Target, an SCP2 domain-containing protein from Thermoanaerobaculum (possibly one domain of it): MELAKLFSQEGGEALRAAINAQERWQKEAAGWTAALGLVVEQSAGSQALLVKLENGTCQEVRPVAEAELEHADFVLRGSESLWRGILSGQVDPVGAVFMGKLKVARGNVMALSARTGAARLLLETAKGVLEGLA
Starting binder, a nanobody of 120 residues: QVQLQESGGGLVQPGGSLRLSCAASGSISSLNEIGWYRQDPGKGRELVALIDSDGNTAYAGSVKGRFTISRDNAKNTVYLEMSSLKPEDTAVYYCNAFQGGESGPFQDFWGQGTQVTVSS

In silico complex, binder last:
């Protein structure tokens, strides 16, 4: 599993299109406007994705430098091994946040607790994009 | 497919206690994570407590120290022991189970919910 494929321009656009095509997304993300940062820690730096939501629609997903996330509403940071576990389906992303494995580096954890279904669906969809089976 | 059924809700006075039960139709030992969520009318479901297959637990800050999640694998049941209940704990409580897999979608199972009402 190559996380670099997801954390790319092509992977980001594929995720944006795939998540908007999910019928469940309309319900889970209804009314949600937020900018999210997903950060993979690596020994020599990090990789990051920006996910922009406007009124339940995913408007943009693209790779960014971590510094570009200073205005994001939420930033989730974790090790490469943790993200591989999440994106392989071995680790529940909700559990990872609330058990402290996936750090909320920016944003209010309580505000995220109301959006657990959207978070799971986003990451489930990212798994599908990485698998290339969509 | 796992089916989940909650029980144990009811009316209780402030400071009281309740135990919620979540009975599963299959073995809970193979599920990655089981949790309790609650929902106020007109709002989304919010996390209350989680327990994973290794027995690690996590709690929302608003309930930490008052609620305890536990599991009984022999009975395929997860419990939420609620004490020192407050009016703001009033909600419909839902059981949820998560199971990921190496191939295919994440599996996310919900119960029907049980009402907890805390009022004087």
């Amino acid at each position: 599993m190559e996380l670099a494929k997801l954390f790319s321009q092509e992977g980001g656009e594929a995720l944006r299109a795939a998540i908007n095509a999910q019928e469940r997304w309309q319900k889970e993300a209804a009314g949600w406007t937020a900018a999210l940062g997903l950060v993979v820690e690596q020994s020599a730096g990090s990789q990051a994705l920006l996910v922009k939501l406007e009124n339940g629609t995913c408007q943009e997903v693209r790779p960014v430098a971590e510094a570009e996330l200073e205005h994001a509403d939420f930033v989730l940071r974790g090790s490469e091994s943790l993200w591989r576990g999440i994106l392989s389906g071995q680790v529940d992303p909700v559990g990872a946040v609330f058990m402290g494995k996936l750090k909320v580096a920016r944003g209010n954890v309580m505000a995220l607790s109301a959006r657990t279904g959207a978070a799971r669906l986003l990451l489930e969809t990212a798994k599908g994009v990485l698998e290339g089976l969509a | 497919q796992v089916q989940l059924q909650e029980s144990g809700g009811g009316l209780v006075q402030p400071g009281g206690s309740l135990r919620l039960s979540c009975a599963a139709s299959g073995s809970i030992s193979s599920l990655n994570e089981i949790g309790w969520y609650r929902q106020d009318p007109g709002k989304g479901r919010e996390l209350v407590a989680l327990i994973d297959s290794d027995g690690n637990t996590a709690y929302a800050g608003s309930v930490k120290g008052r609620f305890t999640i536990s599991r009984d694998n022999a009975k395929n049941t997860v419990y939420l022991e609620m004490s020192s209940l407050k009016p703001e704990d009033t909600a419909v409580y839902y059981c949820n189970a998560f199971q990921g897999g190496e191939s295919g979608p994440f599996q996310d199972f919900w119960g029907q919910g049980t009402q907890v009402t805390v009022s004087s």

The nanobody sits on a mostly helical face of the target. Part of that face is greasy, with Val94, Phe98 and Met99 close together. Around it lie charges of both signs: Asp92 and Glu124 are acidic, while Arg24, Lys101, Arg120 and Lys127 are basic. The loop from Gly89 to Asp92 runs through the middle. At the start, the nanobody's Leu47, Leu50 and Ala58 cover the greasy part, and its third CDR loop (CDR3) reaches toward Arg120, Glu124 and Lys127. Residues are numbered sequentially along each chain.

Nobody has measured binding here: the structures and the effects described below are all computed by a structure prediction model. Each replacement is tried on the best design so far, called the parent sequence.

Would P105L be considered an affinity-maturing change? Prediction: No, it erodes affinity. Pro105 is a CDR3 residue of the binder that only grazes the target's Glu124. In the mutant, Leu105 has no position the model is sure of. The contacts therefore don't explain the loss, though a greasy leucine has little obvious to gain beside an acidic glutamate. The parent sequence stays unchanged.

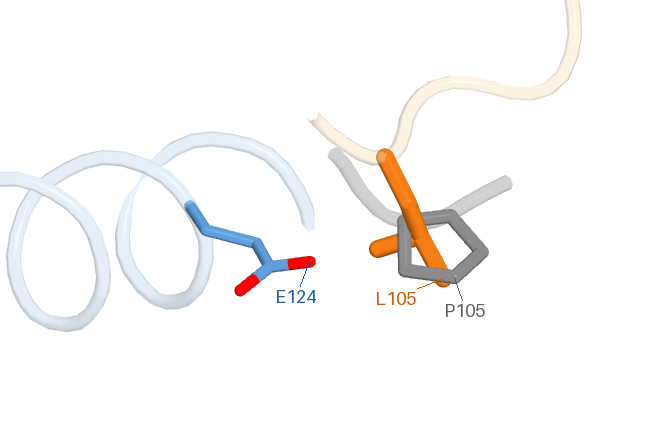
Close-up of P105L, with the old side chain in gray, the new one in orange and the target's Glu124 in blue. Dashes in these pictures mark polar contacts in a single prediction; some don't hold up in repeat predictions, and the text doesn't count them.

Is the F106W variant a poorer binder of the target than the parent sequence? Prediction: No, it is a far better binder. The binder's Phe106, also in CDR3, packs against the target's Gly89, Glu124 and Lys127, and its backbone hydrogen-bonds to Glu124. Trp106 keeps all of that and adds contact with Arg120 and Leu123. The likely reason is size: a larger aromatic side chain covers more of the surface. This replacement joins the parent sequence.

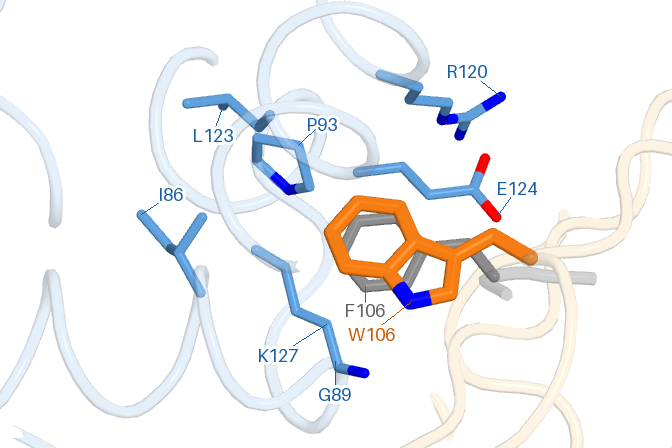
Close-up of F106W beside the target's Ile86, Gly89, Pro93, Arg120, Leu123, Glu124 and Lys127.

Had the designers chosen E33T, would the binder have held onto the target more firmly? Prediction: Yes, more firmly. Glu33, in CDR1 of the binder, lies against the target's Asp92 and Gly95, so two negative charges sit close together. Thr33 still touches Asp92 but now hydrogen-bonds to it and to Arg120. Removing the repulsion probably helps, and it seems to outweigh two contacts lost elsewhere, Asn56 with Met99 and Trp106 with Arg120. The mutant becomes the parent sequence.

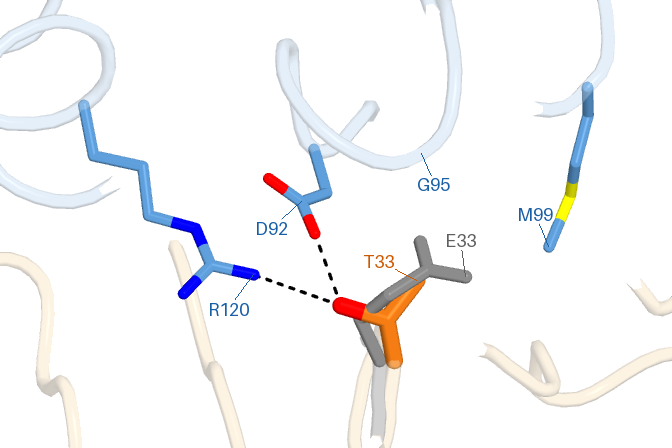
Close-up of E33T beside the target's Asp92, Gly95, Met99 and Arg120.

Would the E102R variant hurt the binder's grip on the target? Prediction: No, binding should hold steady. Glu102 of CDR3 packs on the target's Ser88, hydrogen-bonds to Gln90, and uses its backbone to hydrogen-bond to Lys127. Arg102 gives up the first two but rests against Gln90, and the backbone bond survives. Since that bond doesn't depend on the side chain, it may be why so drastic a charge swap costs so little. The parent sequence carries on with Glu102.

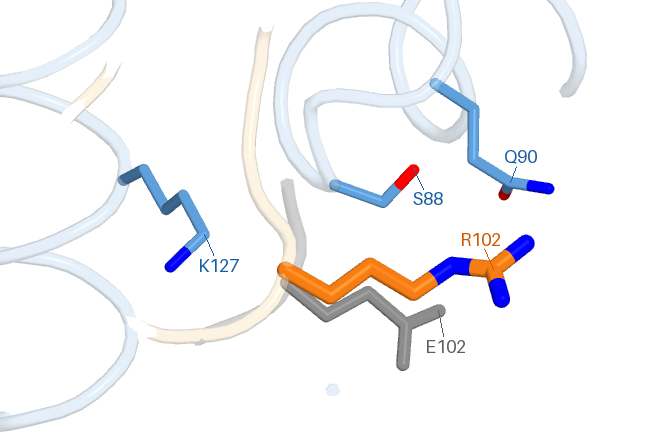
Close-up of E102R beside the target's Ser88, Gln90 and Lys127.

Which direction does the affinity for the target move with A58E? Prediction: Nowhere; it stays put. Ala58, in CDR2 of the binder, packs on the target's Phe98 and Met99, and Glu58 does the same. Trp106 also regains its contact with Arg120. The new negative charge finds no partner among these greasy neighbors, which may be why it brings no benefit. Ala58 remains.

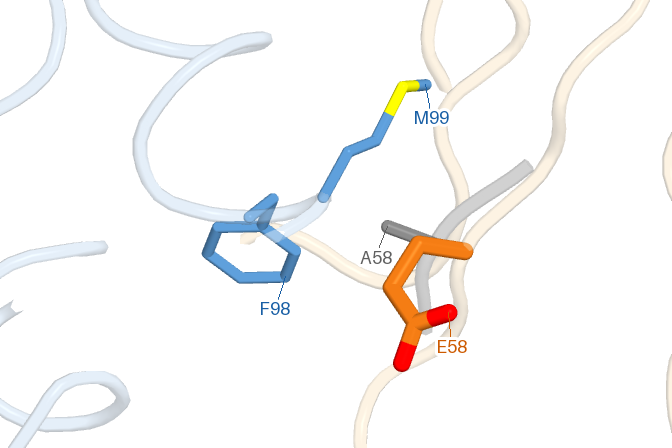
Close-up of A58E beside the target's Phe98 and Met99.

Might the D108E variant be expected to bind the target more poorly? Prediction: No; it should bind better. Asp108, toward the end of CDR3, forms a salt bridge with the target's Arg120. Glu108 carries the same charge on a longer side chain and pairs with both Arg24 and Arg120. The extra reach, and the second basic partner it brings, plausibly account for the gain. Glu108 is carried forward in the parent sequence.

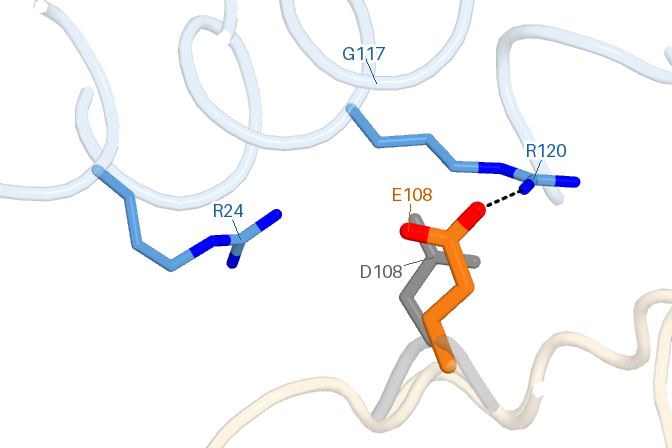
Close-up of D108E beside the target's Arg24, Gly117 and Arg120.

Would N56V be considered an affinity-maturing change? Prediction: No, affinity stays flat. The binder's Asn56, in CDR2, makes only slight contact with the target's Met99. Val56 packs against it properly, greasy on greasy, yet the mutant comes out level. One more small contact at this spot is apparently not worth much. Asn56 stays.

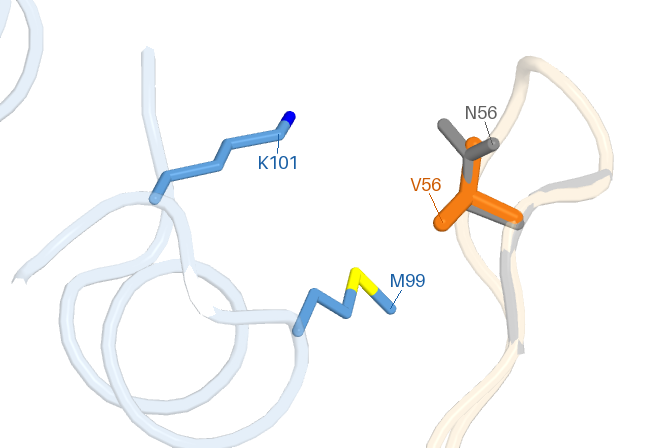
Close-up of N56V beside the target's Met99 and Lys101.

Is the T57S variant a poorer binder of the target than the parent sequence? Prediction: No, an equivalent binder. Thr57 of CDR2 brushes the target's Met99, and Ser57 does no more and no less. The two side chains are both small and polar, so a flat result fits such a marginal contact. The parent sequence keeps Thr57.

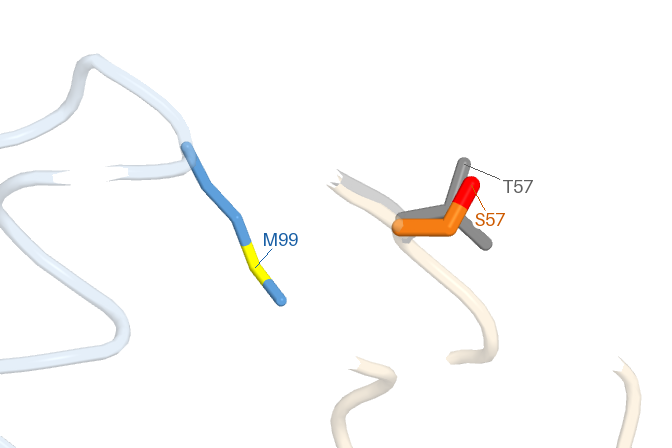
Close-up of T57S beside the target's Met99.

Had the designers chosen D52V, would the binder have held onto the target more firmly? Prediction: No, less firmly. Asp52, in CDR2, packs on the target's Met99 and forms a salt bridge with Lys101. Val52 keeps the first contact but, having no charge, loses the second. Elsewhere Leu50 gains contact with Phe98, while Thr33 loses its hydrogen bond to Arg120 and Leu47 loses its contacts with Ser113. The missing salt bridge is a likely cause, though not a proven one. Asp52 is retained.

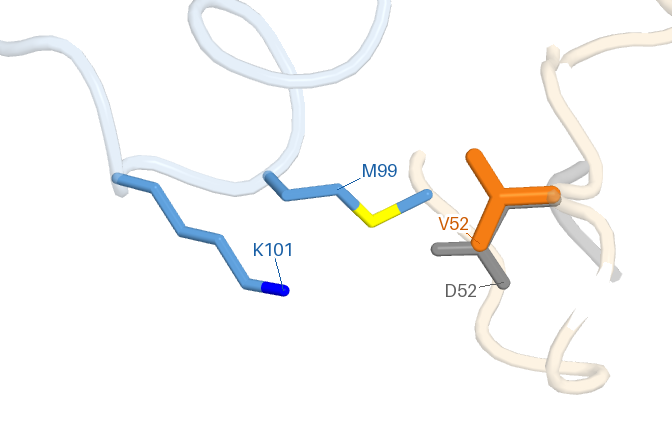
Close-up of D52V beside the target's Met99 and Lys101.

Would the F98L variant hurt the binder's grip on the target? Prediction: Yes, it would weaken binding by a large margin. The binder's own Phe98, in CDR3, packs on the target's Asp92 and Arg120, and Leu98 still touches both. Around it, though, Thr33 loses its hydrogen bond to Arg120, and Tyr37 lets go of Thr116 and bonds to Arg120 instead. Gly101 and Glu102 pick up new contacts with Lys127 and Gln90, evidently without making up the difference. Losing the aromatic ring beside Arg120 may be what hurts. Phe98 stays in the parent sequence.

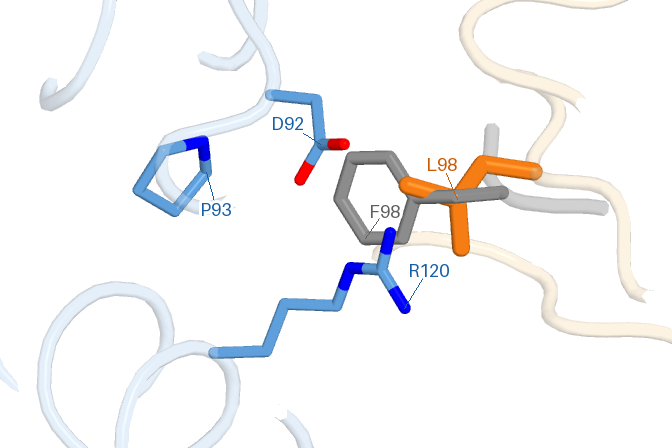
Close-up of F98L beside the target's Asp92, Pro93 and Arg120.

Which direction does the affinity for the target move with D52E? Prediction: Nowhere; it stays put. Like Asp52, Glu52 packs on the target's Met99 and forms a salt bridge with Lys101. The charge is the same and so are the contacts, so a level result is what one would expect; the added length seems to buy nothing here. The parent sequence keeps Asp52.

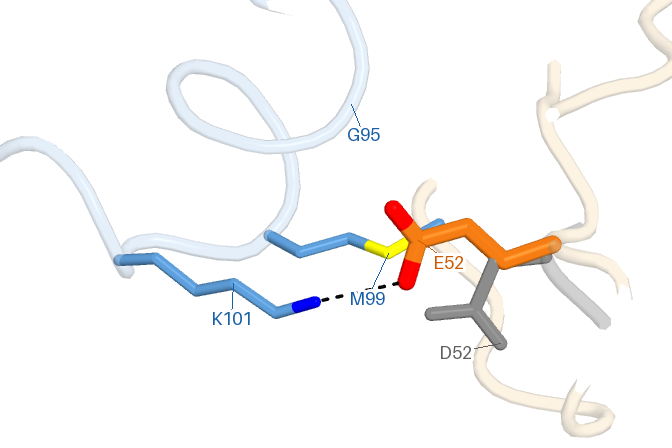
Close-up of D52E beside the target's Gly95, Met99 and Lys101.

Might the G100D variant be expected to bind the target more poorly? Prediction: Yes, much poorer binding is expected. Gly100 of CDR3 just touches the target's Gly89, and the model cannot place Asp100 with confidence. The contacts alone don't account for so large a drop. One possibility is that this part of the loop has no room for a side chain, let alone a charged one. Gly100 is kept.

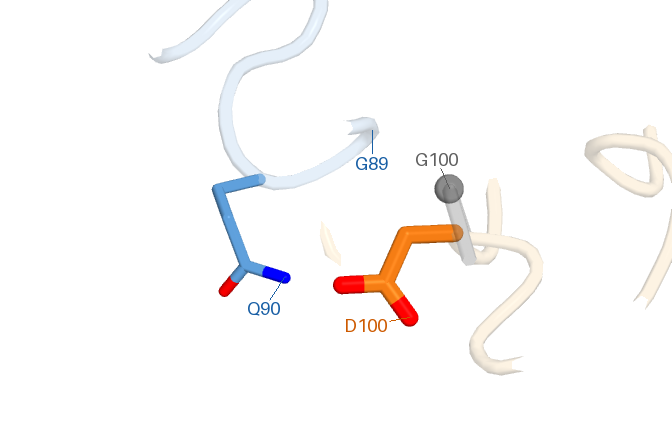
Close-up of G100D beside the target's Gly89 and Gln90.

Would W106F, which undoes an earlier replacement, be considered an affinity-maturing change? Prediction: No, it erodes affinity. Trp106 packs on the target's Gly89, Pro93, Leu123, Glu124 and Lys127, and Phe106 reaches the same five, with the backbone bond to Glu124 intact. Gly104 and Pro105 even gain contacts, with Lys127 and Glu124. But Thr33 and Tyr37 lose their hydrogen bonds to Arg120 and Thr116. The smaller ring probably fills the site less well. Trp106 stays.

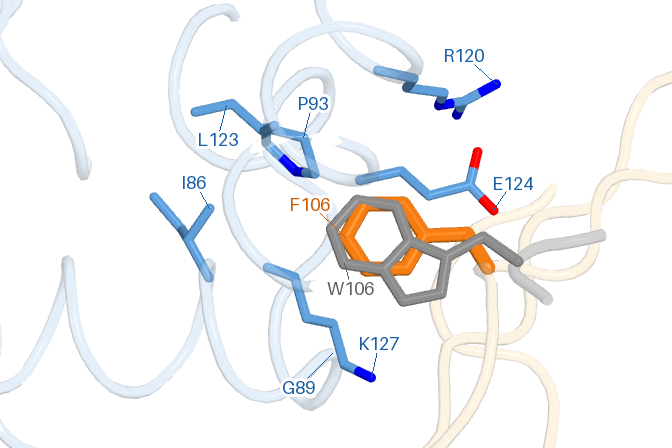
Close-up of W106F beside the target's Ile86, Gly89, Pro93, Arg120, Leu123, Glu124 and Lys127.

Is the E102R variant, now retested on the improved parent sequence, a poorer binder of the target? Prediction: No, an equivalent binder. In this background Glu102 has a single listed contact, its backbone hydrogen bond to the target's Lys127, and Arg102 makes the same one. With neither side chain contributing a contact of its own, there is little for the swap to change. Glu102 remains.

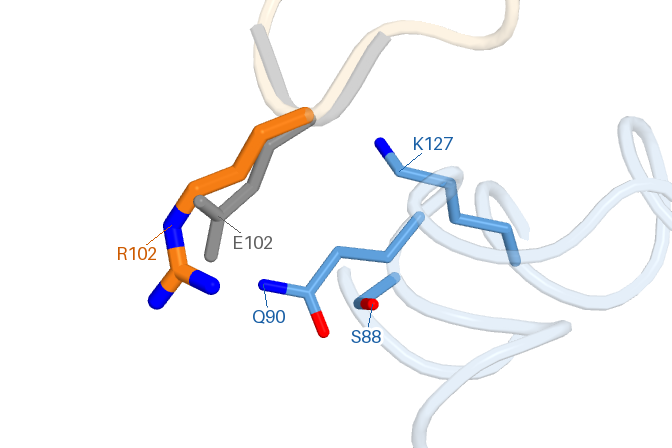
Close-up of E102R on the later parent sequence, beside the target's Ser88, Gln90 and Lys127.

Had the designers chosen G101Q, would the binder have held onto the target more firmly? Prediction: No, about as firmly as before. Gly101 of CDR3 skims the target's Ser88, Gly89 and Lys127, and the much larger Gln101 does likewise. Leu50 gains contact with Met99, with no visible benefit. The added polar side chain seems to find nothing to hold. The parent sequence keeps Gly101.

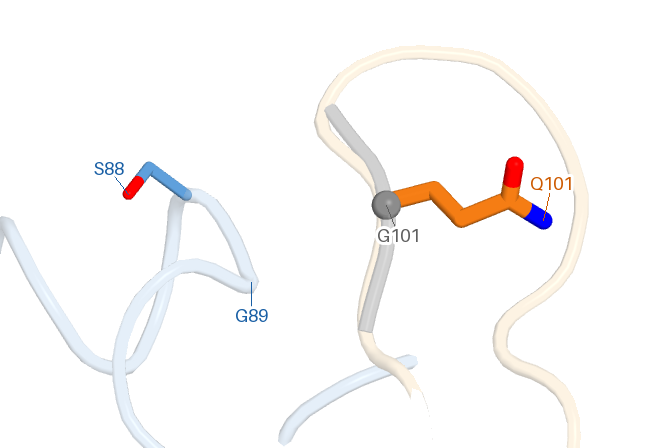
Close-up of G101Q beside the target's Ser88 and Gly89.

The best design therefore carries three replacements, F106W, E33T and D108E, and is predicted to bind far better than the starting nanobody.

Final binder: QVQLQESGGGLVQPGGSLRLSCAASGSISSLNTIGWYRQDPGKGRELVALIDSDGNTAYAGSVKGRFTISRDNAKNTVYLEMSSLKPEDTAVYYCNAFQGGESGPWQEFWGQGTQVTVSS

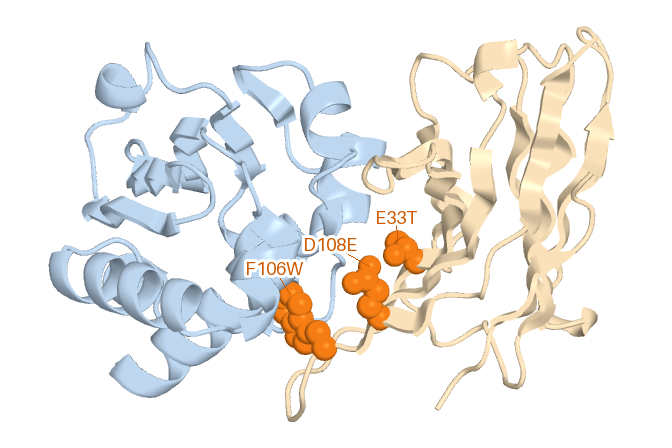
The whole final complex, with the target in pale blue, the binder in pale orange and the side chains that differ from the start as orange spheres.

What does this target want from a binder? The predictions favor a large aromatic at position 106, where tryptophan beats phenylalanine in both directions tested, against the surface formed by Gly89, Pro93, Leu123, Glu124 and Lys127. They favor an aromatic at 98 as well, next to Asp92 and Arg120, where leucine fares far worse. Acidic side chains suit the basic residues: glutamate at 108 for Arg24 and Arg120, and either acid at 52 for Lys101. Facing Asp92, position 33 does better with a small, neutral, polar threonine than with another negative charge.

The things to avoid are an acid opposite Asp92, an uncharged side chain at 52, and changes like those tried at Gly100 and Pro105, whose cost is predicted clearly but explained poorly. Positions 56, 57, 58, 101 and 102 tolerated the replacements tried, so they look like places to adjust other properties rather than to seek affinity. Asn32, Tyr37, Leu47, Leu50 and Asn96 also touch the target in the final model, but no replacement tested them, so their importance remains open.